Designing a minibinder for a Brachypodium zinc-binding domain protein

A tryptophan on one of the target's helices lies at the heart of this site, with side chains from the binder's first and third helices gathered around it. The target is a reverse transcriptase zinc-binding domain-containing protein from Brachypodium distachyon, and the binder is a three-helix miniprotein of 68 residues. All structures and binding effects here are computed, not measured, and may be mistaken.

Target sequence: MEVTTHERQAPRPNCGLCSLCEREPESATHMLFRCRFSTRIWNMIKDWMELTEIEPTTWVHIRSVEQWWTSIILAHGHRKMAIASLAMLVAWELWKKRNARVFRNVATMPTIIMNKIKIETTN

Starting binder: DLLSIMGKDLEMFLSLFGKFGHDNVKKIEKKAKKIIKKYKKKDKKASSDKEKDKIIAEFEEAMDKIFQ

This is the structural model for those sequences.
Amino acid sequence: MEVTTHERQAPRPNCGLCSLCEREPESATHMLFRCRFSTRIWNMIKDWMELTEIEPTTWVHIRSVEQWWTSIILAHGHRKMAIASLAMLVAWELWKKRNARVFRNVATMPTIIMNKIKIETTN
Amino acid sequence: DLLSIMGKDLEMFLSLFGKFGHDNVKKIEKKAKKIIKKYKKKDKKASSDKEKDKIIAEFEEAMDKIFQ
Repeated sequence: MEVTTHERQAPRPNCGLCSLCEREPESATHMLFRCRFSTRIWNMIKDWMELTEIEPTTWVHIRSVEQWWTSIILAHGHRKMAIASLAMLVAWELWKKRNARVFRNVATMPTIIMNKIKIETTN
Repeated sequence: DLLSIMGKDLEMFLSLFGKFGHDNVKKIEKKAKKIIKKYKKKDKKASSDKEKDKIIAEFEEAMDKIFQ
């Protein structure tokens, strides 16, 4: 039986491609709100919490994280603190899964990430 | 190096939360920034891949706790 060791693989030579979708250049704007992996999660959040102002199809022209963040917070008015906490959690979970893919070669389905977000939000 | 680059984007995102000024969001932002600073410092001192893997795992565990 092999003793479990962390196998550290060299980062994949993907020429800057996003490790979550492998189709677009990696960037904070891509990972957070443009990547199809991330927008699947945002759509599940939208449906789960009935947040109709979260609509990824409206984000295609947004050029920065600051602009994106401002637009979703202003759209939600009195719920803005809950949305801020949720966005922090989503960003953190995406960053963890990107690292798991890059450094440990572990891929995770968006539905598994969504379930973890639900648990952390209701706890 | 990669941790440093992606950590910068995460710190920028967290800083936007602080602009909205509510106490519970500010507490989460402050905790996250302290954890990020602590583990960036540890990552700079690490000399092996095994140490860096341990640092990443500890960082992830510490961050998970601030969302509980």

Each trial mutates the binder and is compared with the baseline, the best design so far.

What does Phe17→Tyr do in helix 1, where the phenylalanine rests against the target's Trp69, Ala87 and Met88? It is predicted to improve binding and becomes the baseline. The tyrosine keeps Trp69 and Met88 and meets the target's Ala84 and Ser85. The pose also shifts, and binder Glu60 gains a hydrogen bond to target Asn99, so the benefit may come partly from the new seating.

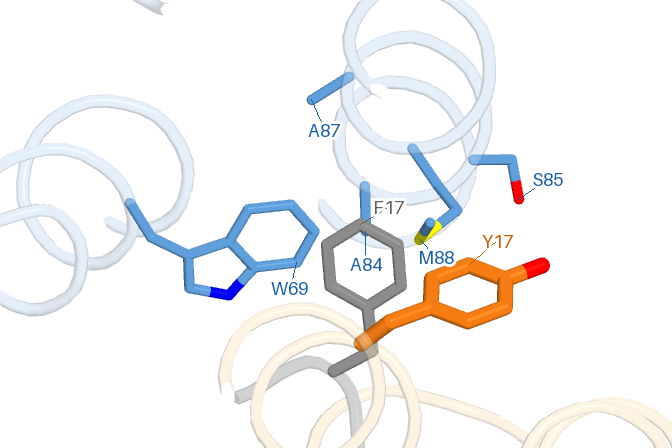
Phe17→Tyr, with the old side chain gray, the new one orange, and target Trp69, Ala84, Ser85, Ala87 and Met88 blue. These views use one predicted model apiece and draw its polar contacts as dashes; only those that persist from model to model count as bonds in the text.

How does Phe20→Tyr fare together with Glu60→Arg? Phe20, in helix 1, touches target Trp69 and Ile73. Glu60, in helix 3, lies against target Trp92 and Lys96, hydrogen-bonds to Asn99 and forms a salt bridge with Arg104. The pair ranks far worse, with no reliable bound structure. Placing a positive charge beside Arg104 is a plausible cause, though the tyrosine may contribute.

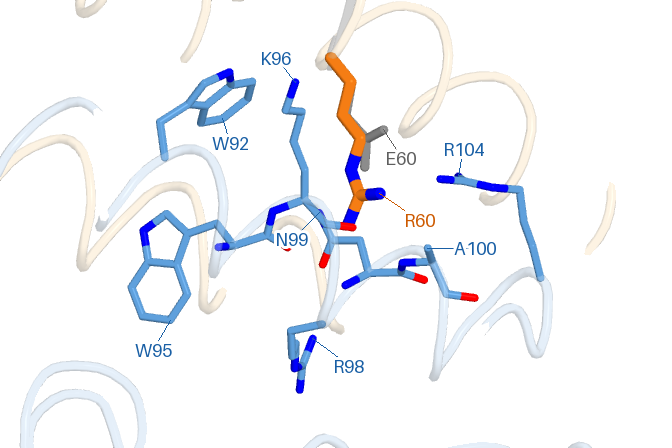
Glu60→Arg, overlaid on the earlier design's pose, with target residues including Trp92, Lys96, Asn99 and Arg104.

What follows from Leu14→Ala and Ile56→Pro, which replace a helix 1 contact with target Met88 and a helix 3 contact with target Phe103? Predicted affinity falls, and the binder's placement becomes uncertain. Alanine offers less nonpolar surface and proline tends to disrupt helices, so either could be responsible.

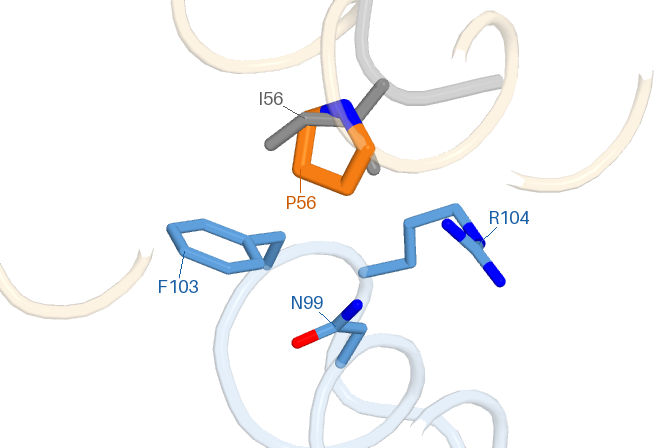
Ile56→Pro beside target Asn99, Phe103 and Arg104.

What about Ile56→Val alone, at that same contact with target Phe103? Predicted affinity is essentially unchanged, and the baseline keeps isoleucine. The valine only grazes target Asn99 and Arg104, while target Trp95 gains binder Leu3 and Phe59 as neighbors and loses Asp9. The extra carbon of isoleucine seems dispensable here.

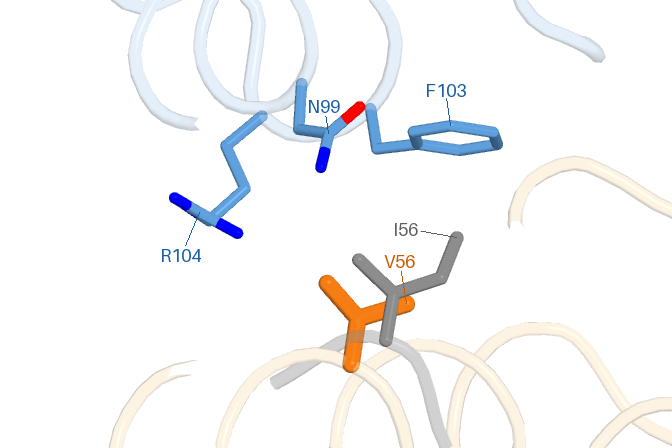
Ile56→Val near target Asn99, Phe103 and Arg104.

How does the design respond to Met63→Asn, where the helix 3 methionine leans on target Trp92? It is predicted to bind far worse, and no trustworthy complex emerges. Because this mutation stands alone, the loss belongs to position 63. A short polar amide probably cannot cover the indole ring as a flexible, nonpolar methionine does.

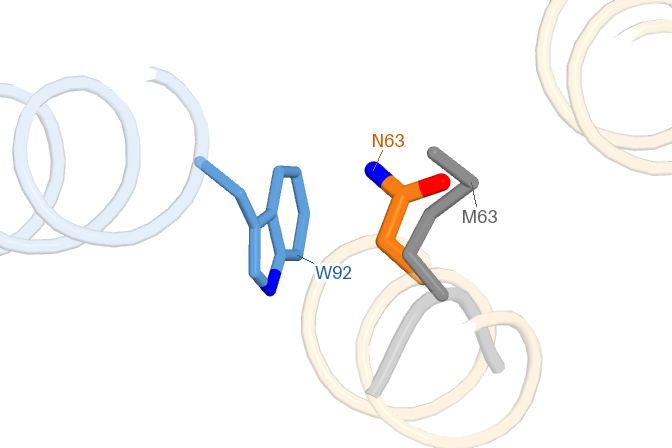
Met63→Asn, laid onto the earlier design's pose, next to target Trp92.

What happens with Leu2→Ala and Leu14→His, when these helix 1 leucines touch target Phe103 and Met88, respectively? The combination is expected to reduce affinity sharply, and it leaves the binding geometry unresolved. Lost hydrophobic contact is a reasonable guess. Both trials that replace Leu14 rank worse, but neither tests it alone.

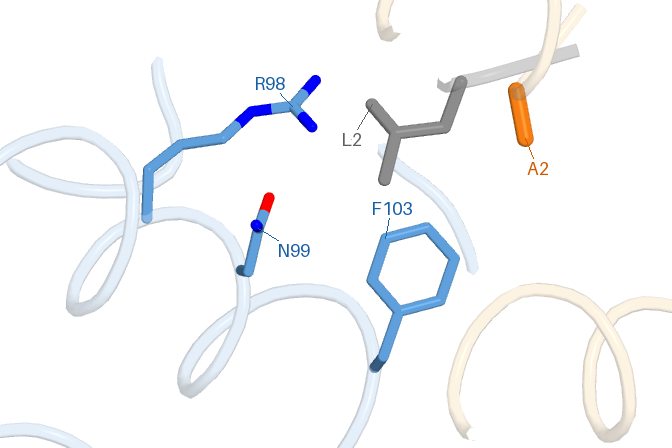
Leu2→Ala, superimposed on the earlier design's pose, with target Arg98, Asn99 and Phe103.

What is the effect of Glu60→Phe, which puts a ring where the glutamate touches target Trp92 and Lys96 and bonds with Asn99 and Arg104? Predicted affinity falls steeply, and the binder cannot be placed with confidence. Phenylalanine can supply neither the hydrogen bond nor the salt bridge. Along with the arginine trial, this suggests that the site needs an acidic partner for its positive charges.

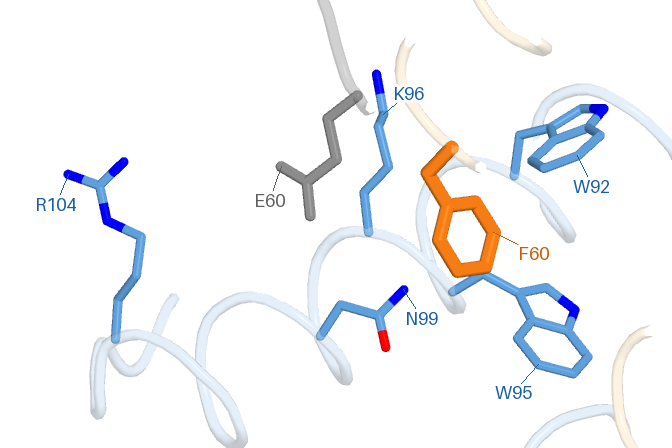
Glu60→Phe among target Trp92, Trp95, Lys96, Asn99 and Arg104.

Where do Met12→Phe and Phe13→Tyr lead? In helix 1, Met12 touches target Val65, while Phe13 nestles among target Val65, Trp68, Trp69, Ala87, Met88 and Ala91. The variant ranks far worse and yields no dependable pose. A hydroxyl may be costly to bury in that largely nonpolar pocket, or the added bulk at either position may crowd the interface.

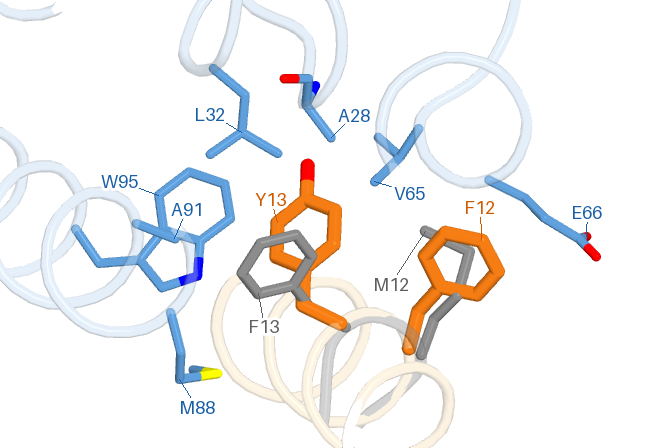
Met12→Phe and Phe13→Tyr, overlaid on the earlier design's pose, with target residues including Leu32, Val65, Met88 and Ala91.

And if Phe13→Val, in that same pocket, is paired with Asp53→Lys, at a helix 3 residue that just brushes target Phe103? The pair is predicted to bind better, and both mutations enter the baseline. Val13 touches target Trp69 and Met88, Lys53 settles against Phe103, and binder Leu3 and Phe59 reach target Trp95. A smaller nonpolar residue may let helix 1 seat more comfortably, or the lysine's long chain may add useful contact; the trial cannot separate the two.

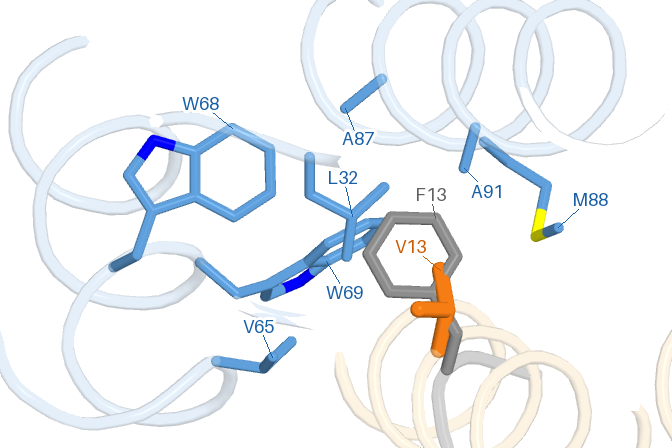
Phe13→Val amid target residues including Val65, Trp68, Trp69 and Met88.

What comes of Tyr17→Arg with Phe67→Leu? Tyr17 now touches target Trp69, Ala84, Ser85 and Met88 and hydrogen-bonds to Ser85, while Phe67, in helix 3, meets target Met88 and Trp92. The mutations are predicted to impair binding severely. Both new residues keep the same partners, and elsewhere binder Leu16 loses target Val65 as binder Met12 gains target Glu66. These contacts do not explain so large a drop, though aromatic rings may simply fit better.

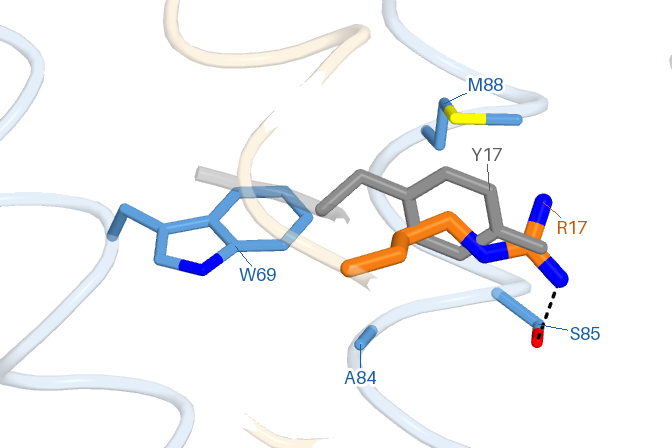
Tyr17→Arg beside target Trp69, Ala84, Ser85 and Met88.

How do Tyr17→Phe and Ile56→Val behave together, given that the tyrosine bonds to target Ser85 and the isoleucine now touches target Asn99 and Phe103? They rank far worse, without a credible bound arrangement. Suspicion falls on the missing hydroxyl, since tyrosine outranks phenylalanine in the first trial and the valine alone is neutral. Those comparisons use earlier baselines, however, so the valine could matter here.

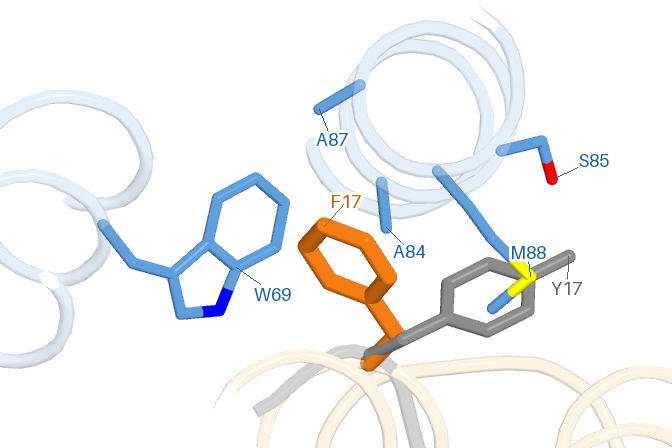
Tyr17→Phe with target Trp69, Ala84, Ser85, Ala87 and Met88.

What do Lys19→Leu and Phe59→Leu bring? Lys19, in helix 1, forms a salt bridge with target Glu66, and Phe59, in helix 3, lies against target Trp92 and Trp95. Predicted affinity falls a long way, and the modelled complex is too uncertain to read. Removing the charge pair, the ring beside the tryptophans, or both could account for it.

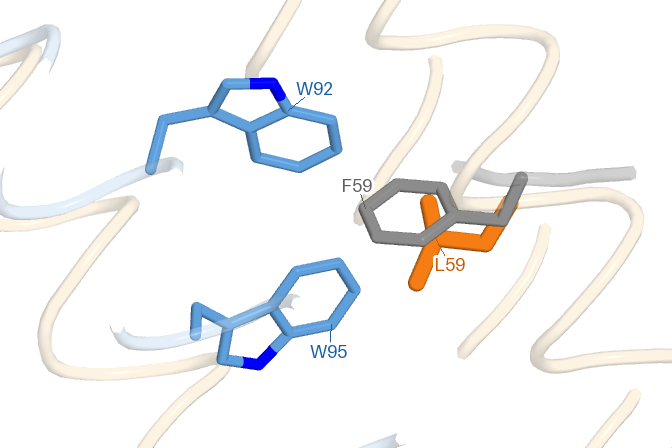
Phe59→Leu next to target Trp92 and Trp95.

What about Leu3→Phe and Gly7→Leu, early in helix 1, where Leu3 touches target Trp95 and Gly7 has no consistent partner? This pair is expected to enhance affinity greatly, and both mutations are carried forward. Phe3 spans target Trp95 and Phe103, and Leu7 also reaches Trp95. Fuller coverage of this aromatic patch probably helps, and replacing glycine may steady the helix, but the credit cannot be divided.

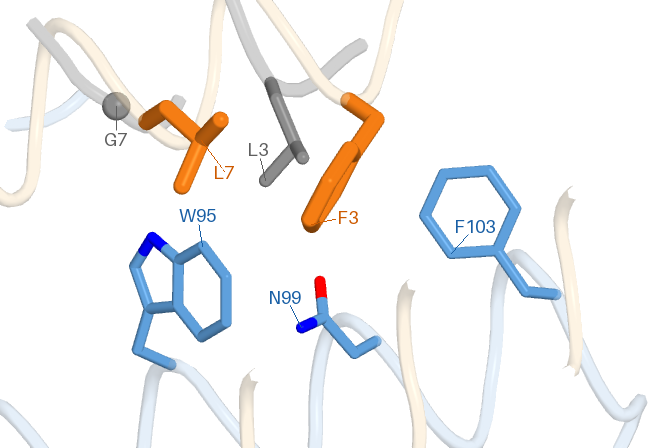
Leu3→Phe and Gly7→Leu with target Trp95, Asn99 and Phe103.

How does Leu10→Ser fare alongside Asp64→Glu? Leu10, in helix 1, contacts target Trp92 and Trp95. Asp64, in helix 3, hydrogen-bonds to Trp92 and forms a salt bridge with target Lys96, close to the target's like-charged Glu93. The design is predicted to bind far worse, with no clear docking position. Serine may leave the tryptophans poorly covered, and the longer glutamate may misplace its charge.

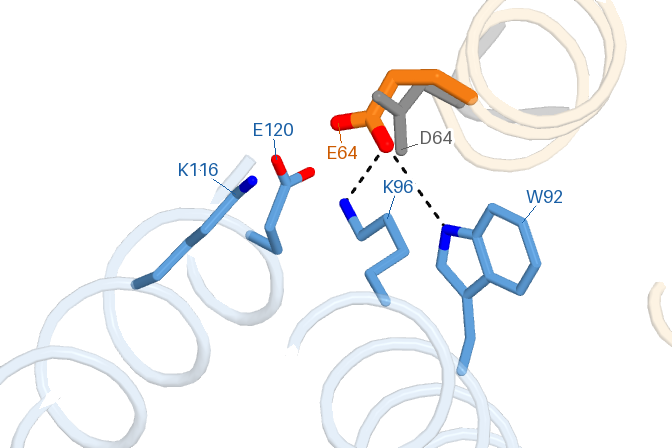
Asp64→Glu near target Trp92, Lys96, Lys116 and Glu120.

What does Leu16→Trp do, where the helix 1 leucine touches target Val65, Glu66 and Trp69 and makes a backbone hydrogen bond to Trp69? It is predicted to impair binding greatly, so leucine stays. The tryptophan still meets Glu66 and Trp69 but loses Val65 and the hydrogen bond. Its large, rigid ring probably cannot sit as snugly.

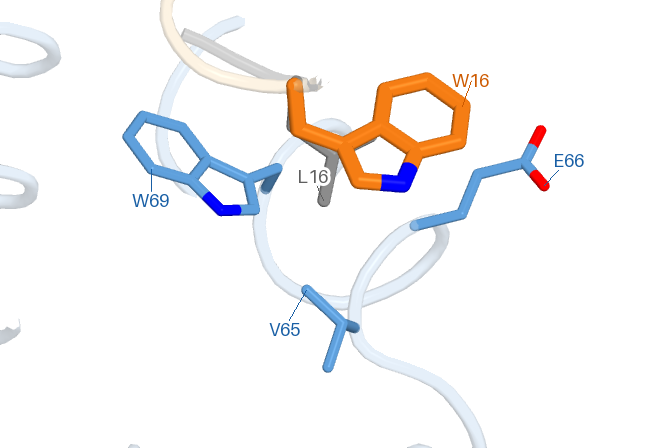
Leu16→Trp beside target Val65, Glu66 and Trp69.

What results from Ile5→Arg, at a helix 1 position with no lasting target contact? Predicted affinity rises, and the mutation joins the baseline. Arg5 forms a salt bridge with Glu26, in a target loop, and hydrogen-bonds to its backbone, which likely explains the gain. Nearby contacts rearrange too: binder Leu2 trades target Phe103 for a backbone hydrogen bond to Arg98, while target Trp95 gains binder Asp9 and Val13 but loses Phe3 and a hydrogen bond with the Met6 backbone.

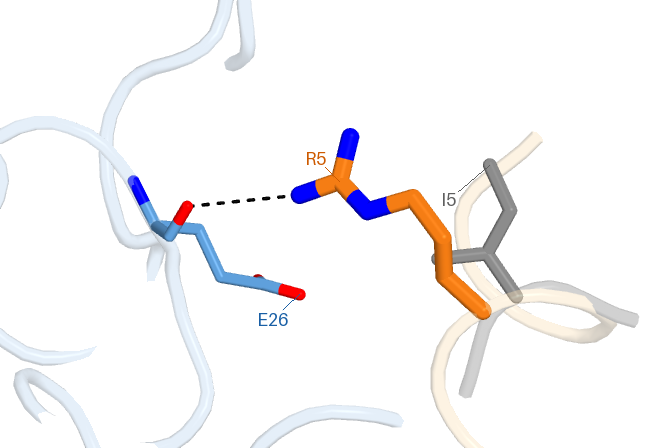
Ile5→Arg with target Glu26.

Which design ranks best overall? It is the one combining Leu3→Phe, Ile5→Arg, Gly7→Leu, Phe13→Val, Phe17→Tyr and Asp53→Lys. It is predicted to bind far better than the starting binder, and its interface is modelled with confidence.

Final binder: DLFSRMLKDLEMVLSLYGKFGHDNVKKIEKKAKKIIKKYKKKDKKASSDKEKKKIIAEFEEAMDKIFQ

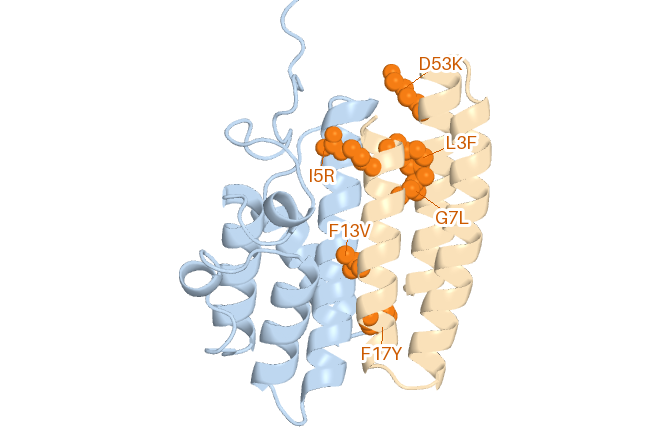
The whole final complex, with the target pale blue, the binder pale orange and the side chains that differ from the start as orange spheres.

So what does this target want from a binder? The predictions favor nonpolar cover for its Trp69, Met88, Trp92, Trp95 and Phe103. From binder helix 3, Phe59, Met63 and Phe67 surround Trp92, with the most direct evidence for methionine at 63. On helix 1, single mutations support tyrosine at 17, whose hydroxyl can reach target Ser85, and leucine over tryptophan at 16. Paired mutations suggest, less firmly, sizeable hydrophobic residues at 3 and 7, leucines at 10 and 14, and a compact nonpolar residue at 13.

Around that core, the predictions favor complementary charges: binder Glu60 facing target Arg104, and binder Arg5 facing target Glu26. The salt bridges from binder Asp64 to target Lys96 and from binder Lys19 to target Glu66 fit the pattern, though neither is tested alone. The choices to avoid are a short polar residue at 63, a bulky ring at 16 and loss of the acid at 60. Proline within helix 3 and polar substitutions at 10, 13 or 14 also deserve caution, since they appear only in combinations predicted to bind worse.